Fitting an antibody to a charged helical surface

The helix-turn-helix type 11 domain-containing protein from Treponema phagedenis poses an awkward chemical problem: its helices mix oily side chains with acids and bases. A binder has to cover the oily parts without stranding a charge away from water.

Target sequence: MNMNKKEGKVQFWRLLKIDELIRGKKYPTAKSLAKEFEVSTRTIERDIEFLRDMYNAPISYDYSKRGYKYTSDSFF

Starting antibody Fv: VH: QVQLVESGGGVVQPGGSLRLSCAASGFKFSPRFLHWVRQVPGKGLEWVAIIMGNGPRTYYADSVQGRFTISRDNSKKTLFLRMNSLRAEDTAVYYCAKLTFNDDGDDYWGQGTLVTVSS VL: DIQMTQSPSTLSASVGDRVTITCRASQGIFGWLAWYQQKPGKAPKLLIYKADFLASGVPSRFSGSGSGTEFTLTITSLQPEDFATYYCQQDLDTITFGQGTKVEIK

Folding the sequences together gives this model.
């Protein structure tokens, strides 16, 4: 992935924060993350897909907590 | 119980190269992201580089971009910093670190290794 | 890059004092700010993350506040072990540290 410095830098650091929020059991949603980072929900959904595809992050949606979670602690 | 130990520091002439290592042990955490951070003796902290847990995603401070390479060997639980084209302003104590916030609020730092770039 | 400016650079205080350190970002960073303590010859230690969450094992006399561009670290009753240098750090966009605040015994 060869992003220009500004766009790639912003996405990279956003991915770090999404991981930290999910791992910290904050149960973020696409909507709450979009508000946090001032991007569209579509952008967040692409970020979630990127984490799943590039890093095999076991992200699922928790319907009782109404947000994203990891189903395994062993990836990475 | 988690321990990070840097090695490979020393004295090198300007334009030279050096490779730092950071051995990790005592893991009960999954090290998703690892960093190098440096500190000129008596001065403040400067972030140097980050690597994601499964590579190859890396990012560097502008001051080292193109000269330094961060890498890791997850089977040996080891982080590396290859430093080329060293300059006097690269003189610092180099820390490897896990810089994260999460639900337990833990960070981990090594003790640091000194790199001196001098004629 | 996002510049982080700490105030004051040096602070003299006595045991038992209330100490306040301010950190300002050159642009909005929401709440993506951490505070670190560093003693001579030692690596930094995390105190506060995400502006106001207390790190594991850190005494409750430490607290953080702020959002956007202005942040504060407070020590409500300074102890002998709290004489150290304190750094703020943003990680919204890369990582940058403030220049540090040295808390000295009066």
């Amino acid at each position: 992935m060869n992003m220009n410095k500004k766009e790639g830098k912003v996405q990279f650091w956003r991915l770090l924060k999404i991981d930290e929020l999910i791992r910290g059991k904050k149960y973020p949603t696409a909507k709450s993350l979009a508000k946090e980072f001032e991007v569209s929900t579509r952008t967040i959904e692409r970020d979630i897909e990127f984490l799943r595809d590039m890093y095999n992050a076991p992200i699922s949606y928790d319907y009782s907590k109404r947000g994203y979670k990891y189903t395994s602690d062993s990836f990475f | 119980q988690v321990q990070l130990v840097e090695s490979g520091g020393g004295v090198v002439q300007p334009g030279g190269s050096l490779r730092l290592s950071c051995a990790a042990s005592g893991f009960k955490f999954s090290p998703r992201f690892l960093h190098w951070v440096r500190q000129v003796p008596g001065k403040g902290l400067e972030w140097v580089a980050i690597i994601m847990g499964n590579g190859p995603r890396t990012y560097y401070a502008d001051s080292v971009q193109g000269r330094f390479t961060i890498s890791r060997d997850n089977s040996k639980k080891t982080l590396f910093l290859r430093m080329n084209s060293l300059r006097a302003e690269d003189t610092a104590v180099y820390y490897c670190a896990k810089l994260t916030f999460n639900d337990d609020g833990d960070d981990y730092w090594g003790q640091g290794t000194l790199v001196t770039v001098s004629s | 890059d996002i510049q982080m400016t700490q105030s004051p650079s040096t602070l003299s205080a006595s045991v038992g004092d209330r100490v306040t350190i301010t950190c300002r970002a050159s642009q909005g960073i929401f709440g993506w700010l951490a505070w670190y303590q560093q003693k001579p010859g030692k690596a930094p230690k995390l105190l506060i993350y995400k502006a106001d969450f207390l790190a594991s094992g850190v005494p409750s006399r430490f607290s953080g506040s702020g959002s956007g561009t202005e942040f504060t670290l407070t020590i409500t009753s300074l102890q002998p072990e709290d004489f150290a240098t304190y750094y703020c750090q943003q990680d919204l966009d890369t990582i940058t540290f403030g220049q540090g605040t040295k808390v000295e015994i009066k």

Binder residues are marked HC (heavy chain) or LC (light chain) and numbered sequentially along each chain; unmarked residues are the target's. Every structure and binding effect here is computed, not measured. Each trial mutates the parent, the best design so far.

Q: HC N102, in CDR-H3, only grazes E20 and G24. If the parent acquires HC N102I, which way does binding move?

A: Upward, the model predicts, and this becomes the parent. Isoleucine nestles against K17, E20, L21, E36 and F37, and the loop's backbone gains hydrogen bonds to E20. It probably covers nonpolar surface that asparagine leaves unused.

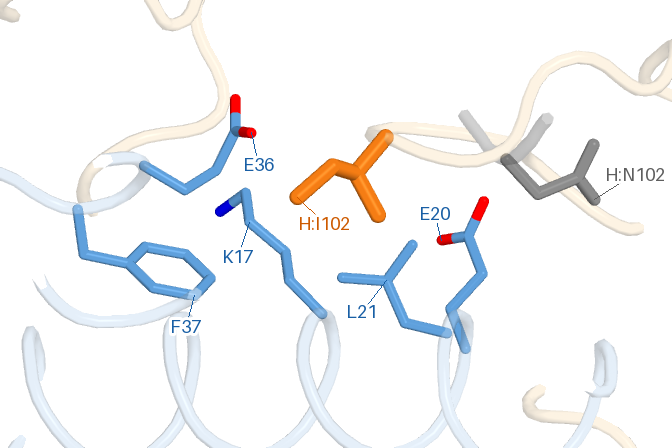
HC N102I beside K17, E20, L21, E36 and F37, with the old side chain gray, the new one orange and target residues blue. Dashes in these pictures mark polar contacts in a single prediction; the discussion ignores those that don't recur across predictions.

Q: HC N54, in CDR-H2, touches F75 and F76, sharing a backbone hydrogen bond with the latter. LC T94, in CDR-L3, rests on W13. How does HC N54D with LC T94P look for binding?

A: Very poor, in prediction. No reliable pose emerges, so contacts cannot say which mutation is responsible.

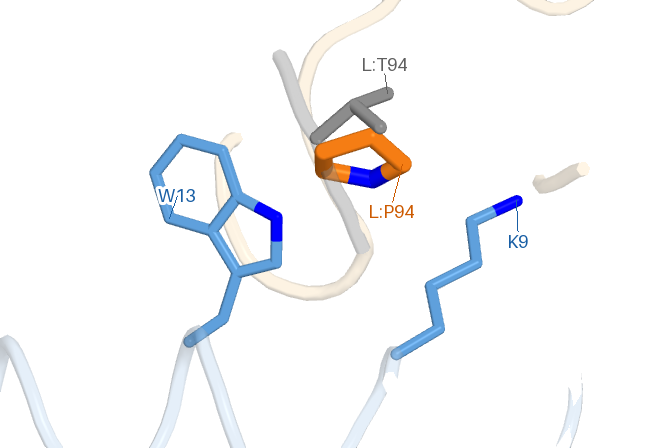
LC T94P with target K9 and W13.

Q: HC T58, in CDR-H2, has no lasting target contact. Does HC T58S, paired with LC T94P beside W13, strengthen the binder's hold?

A: No, predicted binding gets far weaker, again without a trustworthy pose. Suspicion falls on the shared proline.

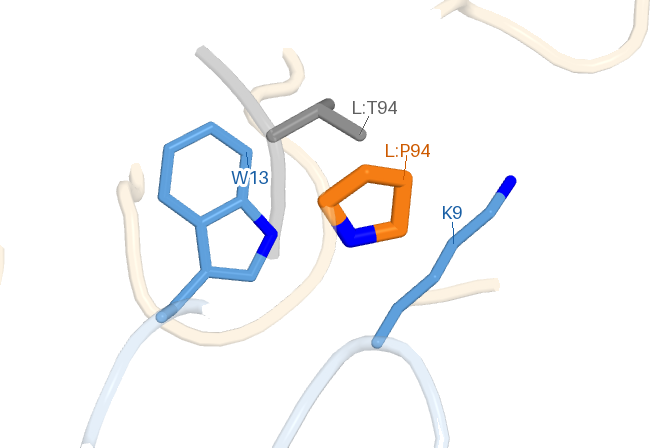
LC T94P shown against K9 and W13.

Q: HC F101, in CDR-H3, lies against L16 and K17, its backbone bonded to E20. LC F30, in CDR-L1, touches E38. Is HC F101L with LC F30L worth pursuing?

A: Yes, it is predicted to bind better, and both carry forward. HC L101 keeps the ring's contacts, LC L30 adds F37, and HC R32 eases away from the like-charged R23. Leucines may fit more comfortably, though neither earns separate credit.

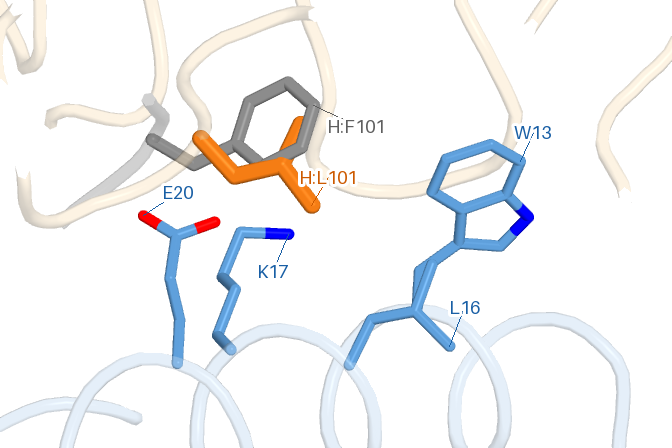
HC F101L among W13, L16, K17 and E20.

Q: LC T94 now touches K9 and W13. Where does LC T94P alone send binding?

A: Sharply downward, by the prediction. Proline keeps both neighbors, but hydrogen bonds from HC Y59 to E7 and HC D103 to E20 disappear. Local contacts don't explain the loss; proline's rigid backbone may bend the loop and shift the antibody.

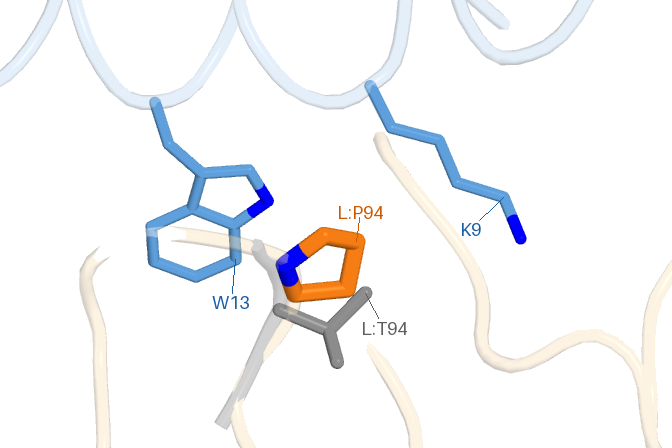
LC T94P next to K9 and W13.

Q: On this parent, how does HC T58S, away from the target, look with LC T94P, beside K9 and W13?

A: Poor; modelled binding deteriorates badly. Serine makes no stable contact, and HC L101 and HC I102 lose their backbone bonds to E20. The proline could account for the drop by itself.

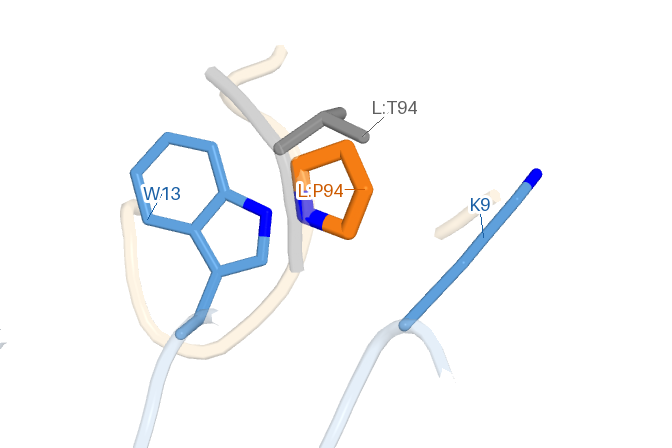
Target K9 and W13 around LC T94P.

Q: HC R57, in CDR-H2, salt-bridges E7, hydrogen-bonds to the K5 backbone and leans on F12 and Y55. Does HC R57Y tighten the hold when combined with LC T94P, beside K9 and W13?

A: No, computed binding is much weaker. Tyrosine meets M1, M3, Y55 and the M54 backbone but forfeits the salt bridge. With proline present and keeping its usual contacts, tyrosine's own effect stays unknown.

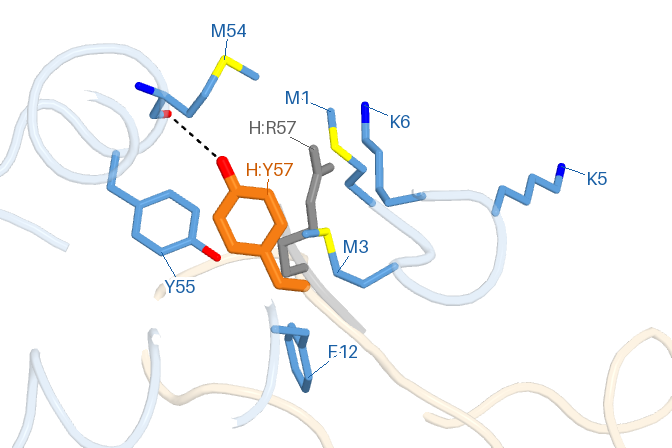
HC R57Y with M1, M3, K5, K6, F12, M54 and Y55.

Q: Is HC N54D worth pursuing alone, where asparagine now rests against F76?

A: No, it is expected to bind worse. Aspartate hardly reaches F76. A negative charge probably suits this aromatic end of the target less than a neutral amide does.

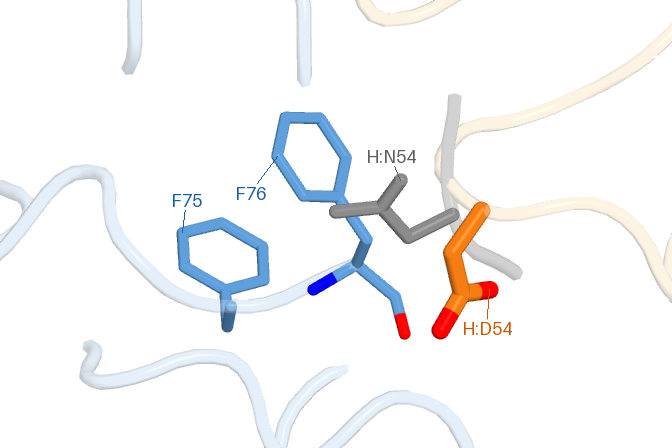
HC N54D near F75 and F76.

Q: HC F33, in CDR-H1, contacts L16, D19 and F76, while LC W32, in CDR-L1, covers K17, E36 and F37. Which way would HC F33W with LC W32T move binding?

A: Far downward, most likely. HC W33 adds F12 and a hydrogen bond to D19, but LC T32 merely brushes K17. Losing the light chain's broad ring is the likelier cause, though the pair isn't separated.

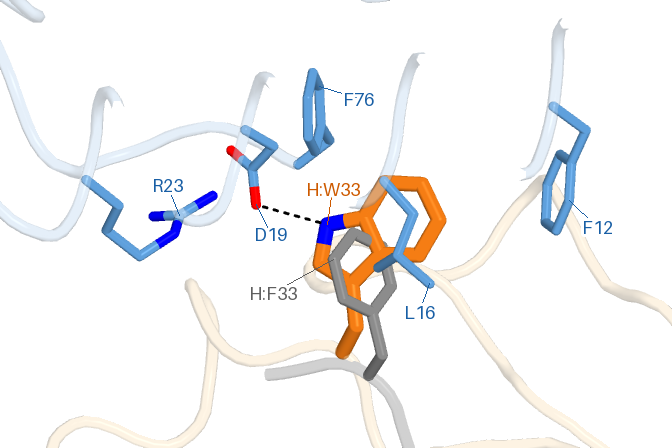
HC F33W amid F12, L16, D19, R23 and F76.

Q: HC M52, in CDR-H2, touches F12, Y55 and F76, and HC I102 meets K17, E20, L21 and E36. How do HC M52L and HC I102V look together?

A: Unremarkable, with predicted binding about level, so the parent stays. Leucine lets go of F76 and valine of E36. Both remain hydrophobic and keep their other contacts, which probably explains the tolerance.

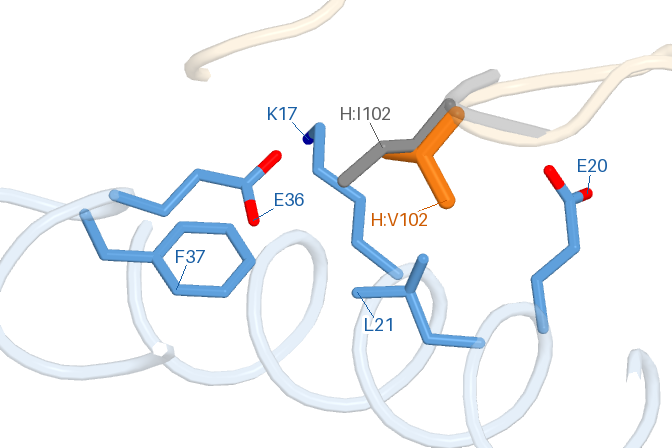
HC I102V with K17, E20, L21, E36 and F37.

Q: Next to HC I102 and its patch around L21, HC D103 salt-bridges K26 and bonds to E20 through its backbone. Does HC I102K with HC D103N strengthen binding?

A: No, it weakens in the model. Lysine retains only L21, and asparagine has no persistent partner. The pair plausibly sacrifices both nonpolar fit and charge pairing.

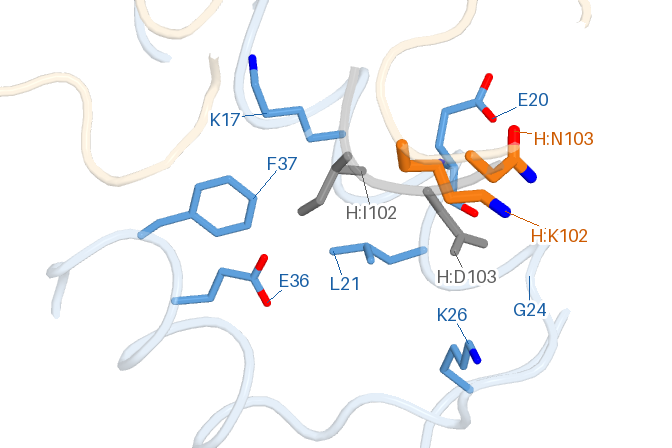
HC I102K and HC D103N with K17, E20, L21, G24, K26, E36 and F37.

Q: In CDR-L3, LC D91 holds K17 by a salt bridge and a backbone hydrogen bond, and LC D93 touches K9 and V10. Is LC D91E with LC D93R worth pursuing?

A: No, it is predicted to bind far worse. Glutamate keeps the backbone bond but loses the bridge, and arginine only skims V10 and W13. The longer acid may overshoot K17, or K9 may repel the arginine.

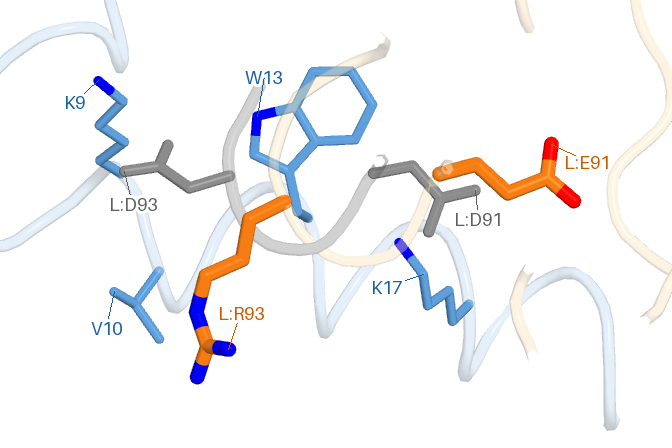
LC D91E and LC D93R facing K9, V10, W13 and K17.

Q: Suppose the parent acquires HC F33H, where the ring meets L16, D19 and F76, and LC D93S, where the acid meets K9 and V10. Where does binding go?

A: Upward, in prediction, giving a new parent. Histidine keeps L16 and hydrogen-bonds to D19, while serine sits lightly by K9, V10 and W13. A compact polar ring may suit this oily-acidic boundary, but tryptophan makes that bond too, and serine could share the credit.

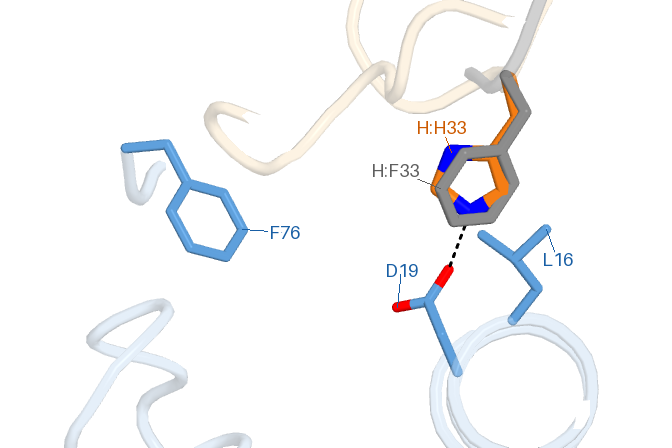
HC F33H beside L16, D19 and F76.

Q: LC D91 pairs with K17, and LC I95, also in CDR-L3, presses on W13. How does LC D91G with LC I95G look?

A: Very poor: computed binding falls steeply, and no dependable pose is found. The glycines remove a charge partner and a hydrophobic contact, and may also slacken the loop.

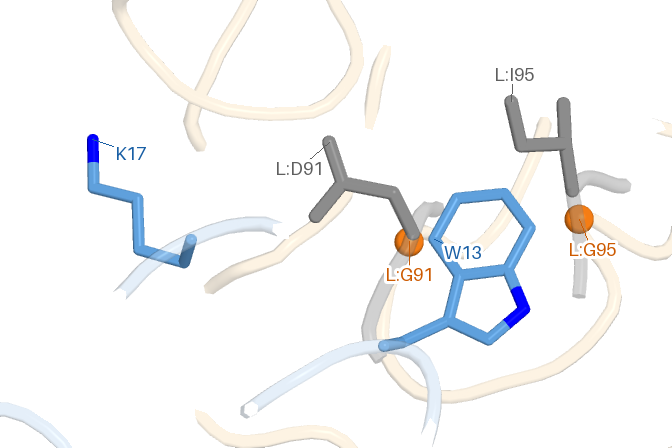
LC D91G and LC I95G with W13 and K17.

Q: LC W32 spans K17, E36 and F37, while LC L92, in CDR-L3, scarcely reaches V10, W13 and K17. Does LC W32Y with LC L92Y strengthen the hold?

A: Yes, predicted binding strengthens, and both are kept. LC Y32 stays against K17 and F37 and hydrogen-bonds to E36's side chain and backbone, while LC Y92 settles on V10. Ring coverage with added polar bonding may help, as may the firmer V10 contact.

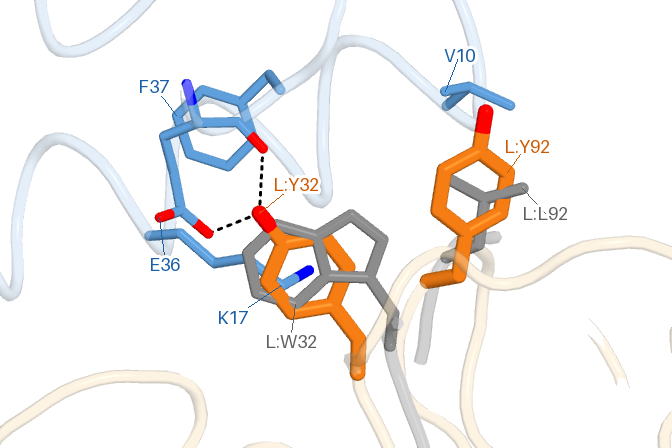
LC W32Y and LC L92Y with V10, K17, E36 and F37.

Q: HC P56, in CDR-H2, sits against Y55. Is HC P56F worth pursuing?

A: Not for binding, which is predicted to stay about the same, so the parent stands. Phenylalanine likewise touches only Y55, and its extra bulk apparently finds little to cover.

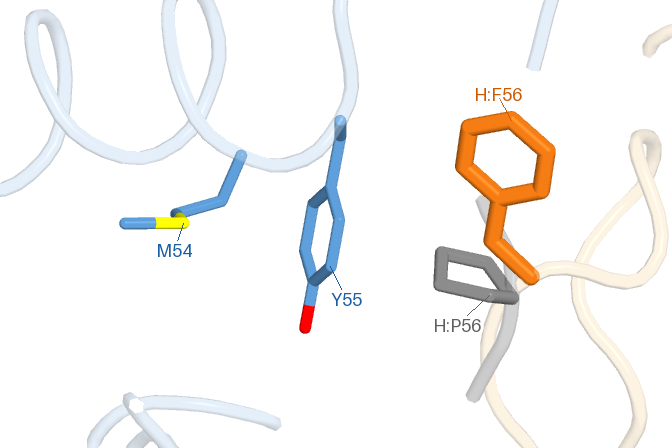
HC P56F near M54 and Y55.

The best design carries HC F33H, F101L and N102I with LC F30L, W32Y, L92Y and D93S. It is predicted to bind far better than the start, with a confidently modelled interface.

Final sequence: VH: QVQLVESGGGVVQPGGSLRLSCAASGFKFSPRHLHWVRQVPGKGLEWVAIIMGNGPRTYYADSVQGRFTISRDNSKKTLFLRMNSLRAEDTAVYYCAKLTLIDDGDDYWGQGTLVTVSS VL: DIQMTQSPSTLSASVGDRVTITCRASQGILGYLAWYQQKPGKAPKLLIYKADFLASGVPSRFSGSGSGTEFTLTITSLQPEDFATYYCQQDYSTITFGQGTKVEIK

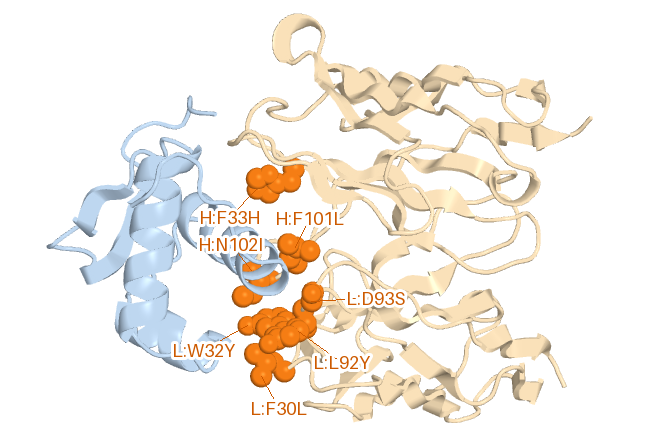
The final complex, with the target pale blue, the binder pale orange and side chains that differ from the start as orange spheres.

So what does this target want? The predictions favor hydrophobic cover for F12, W13 and L16, supplied by HC W47, HC I50, HC M52, HC L101 and LC I95. They favor a branched hydrophobe at HC 102 by L21, with the CDR-H3 backbone bonded to E20. Where oily and acidic groups meet, they lean toward hydrogen-bonding rings: histidine at HC 33 for D19 and tyrosine at LC 32 for E36, though each arrives with a second mutation. The favored design also pairs LC D91 with K17, HC D103 with K26 and HC R57 with E7.

The clearest predicted liabilities are proline at LC 94 and aspartate at HC 54. Paired mutations also caution against shrinking LC 32, putting lysine at HC 102, arginine at LC 93 or glycine at LC 95, and replacing the aspartates at LC 91 and HC 103.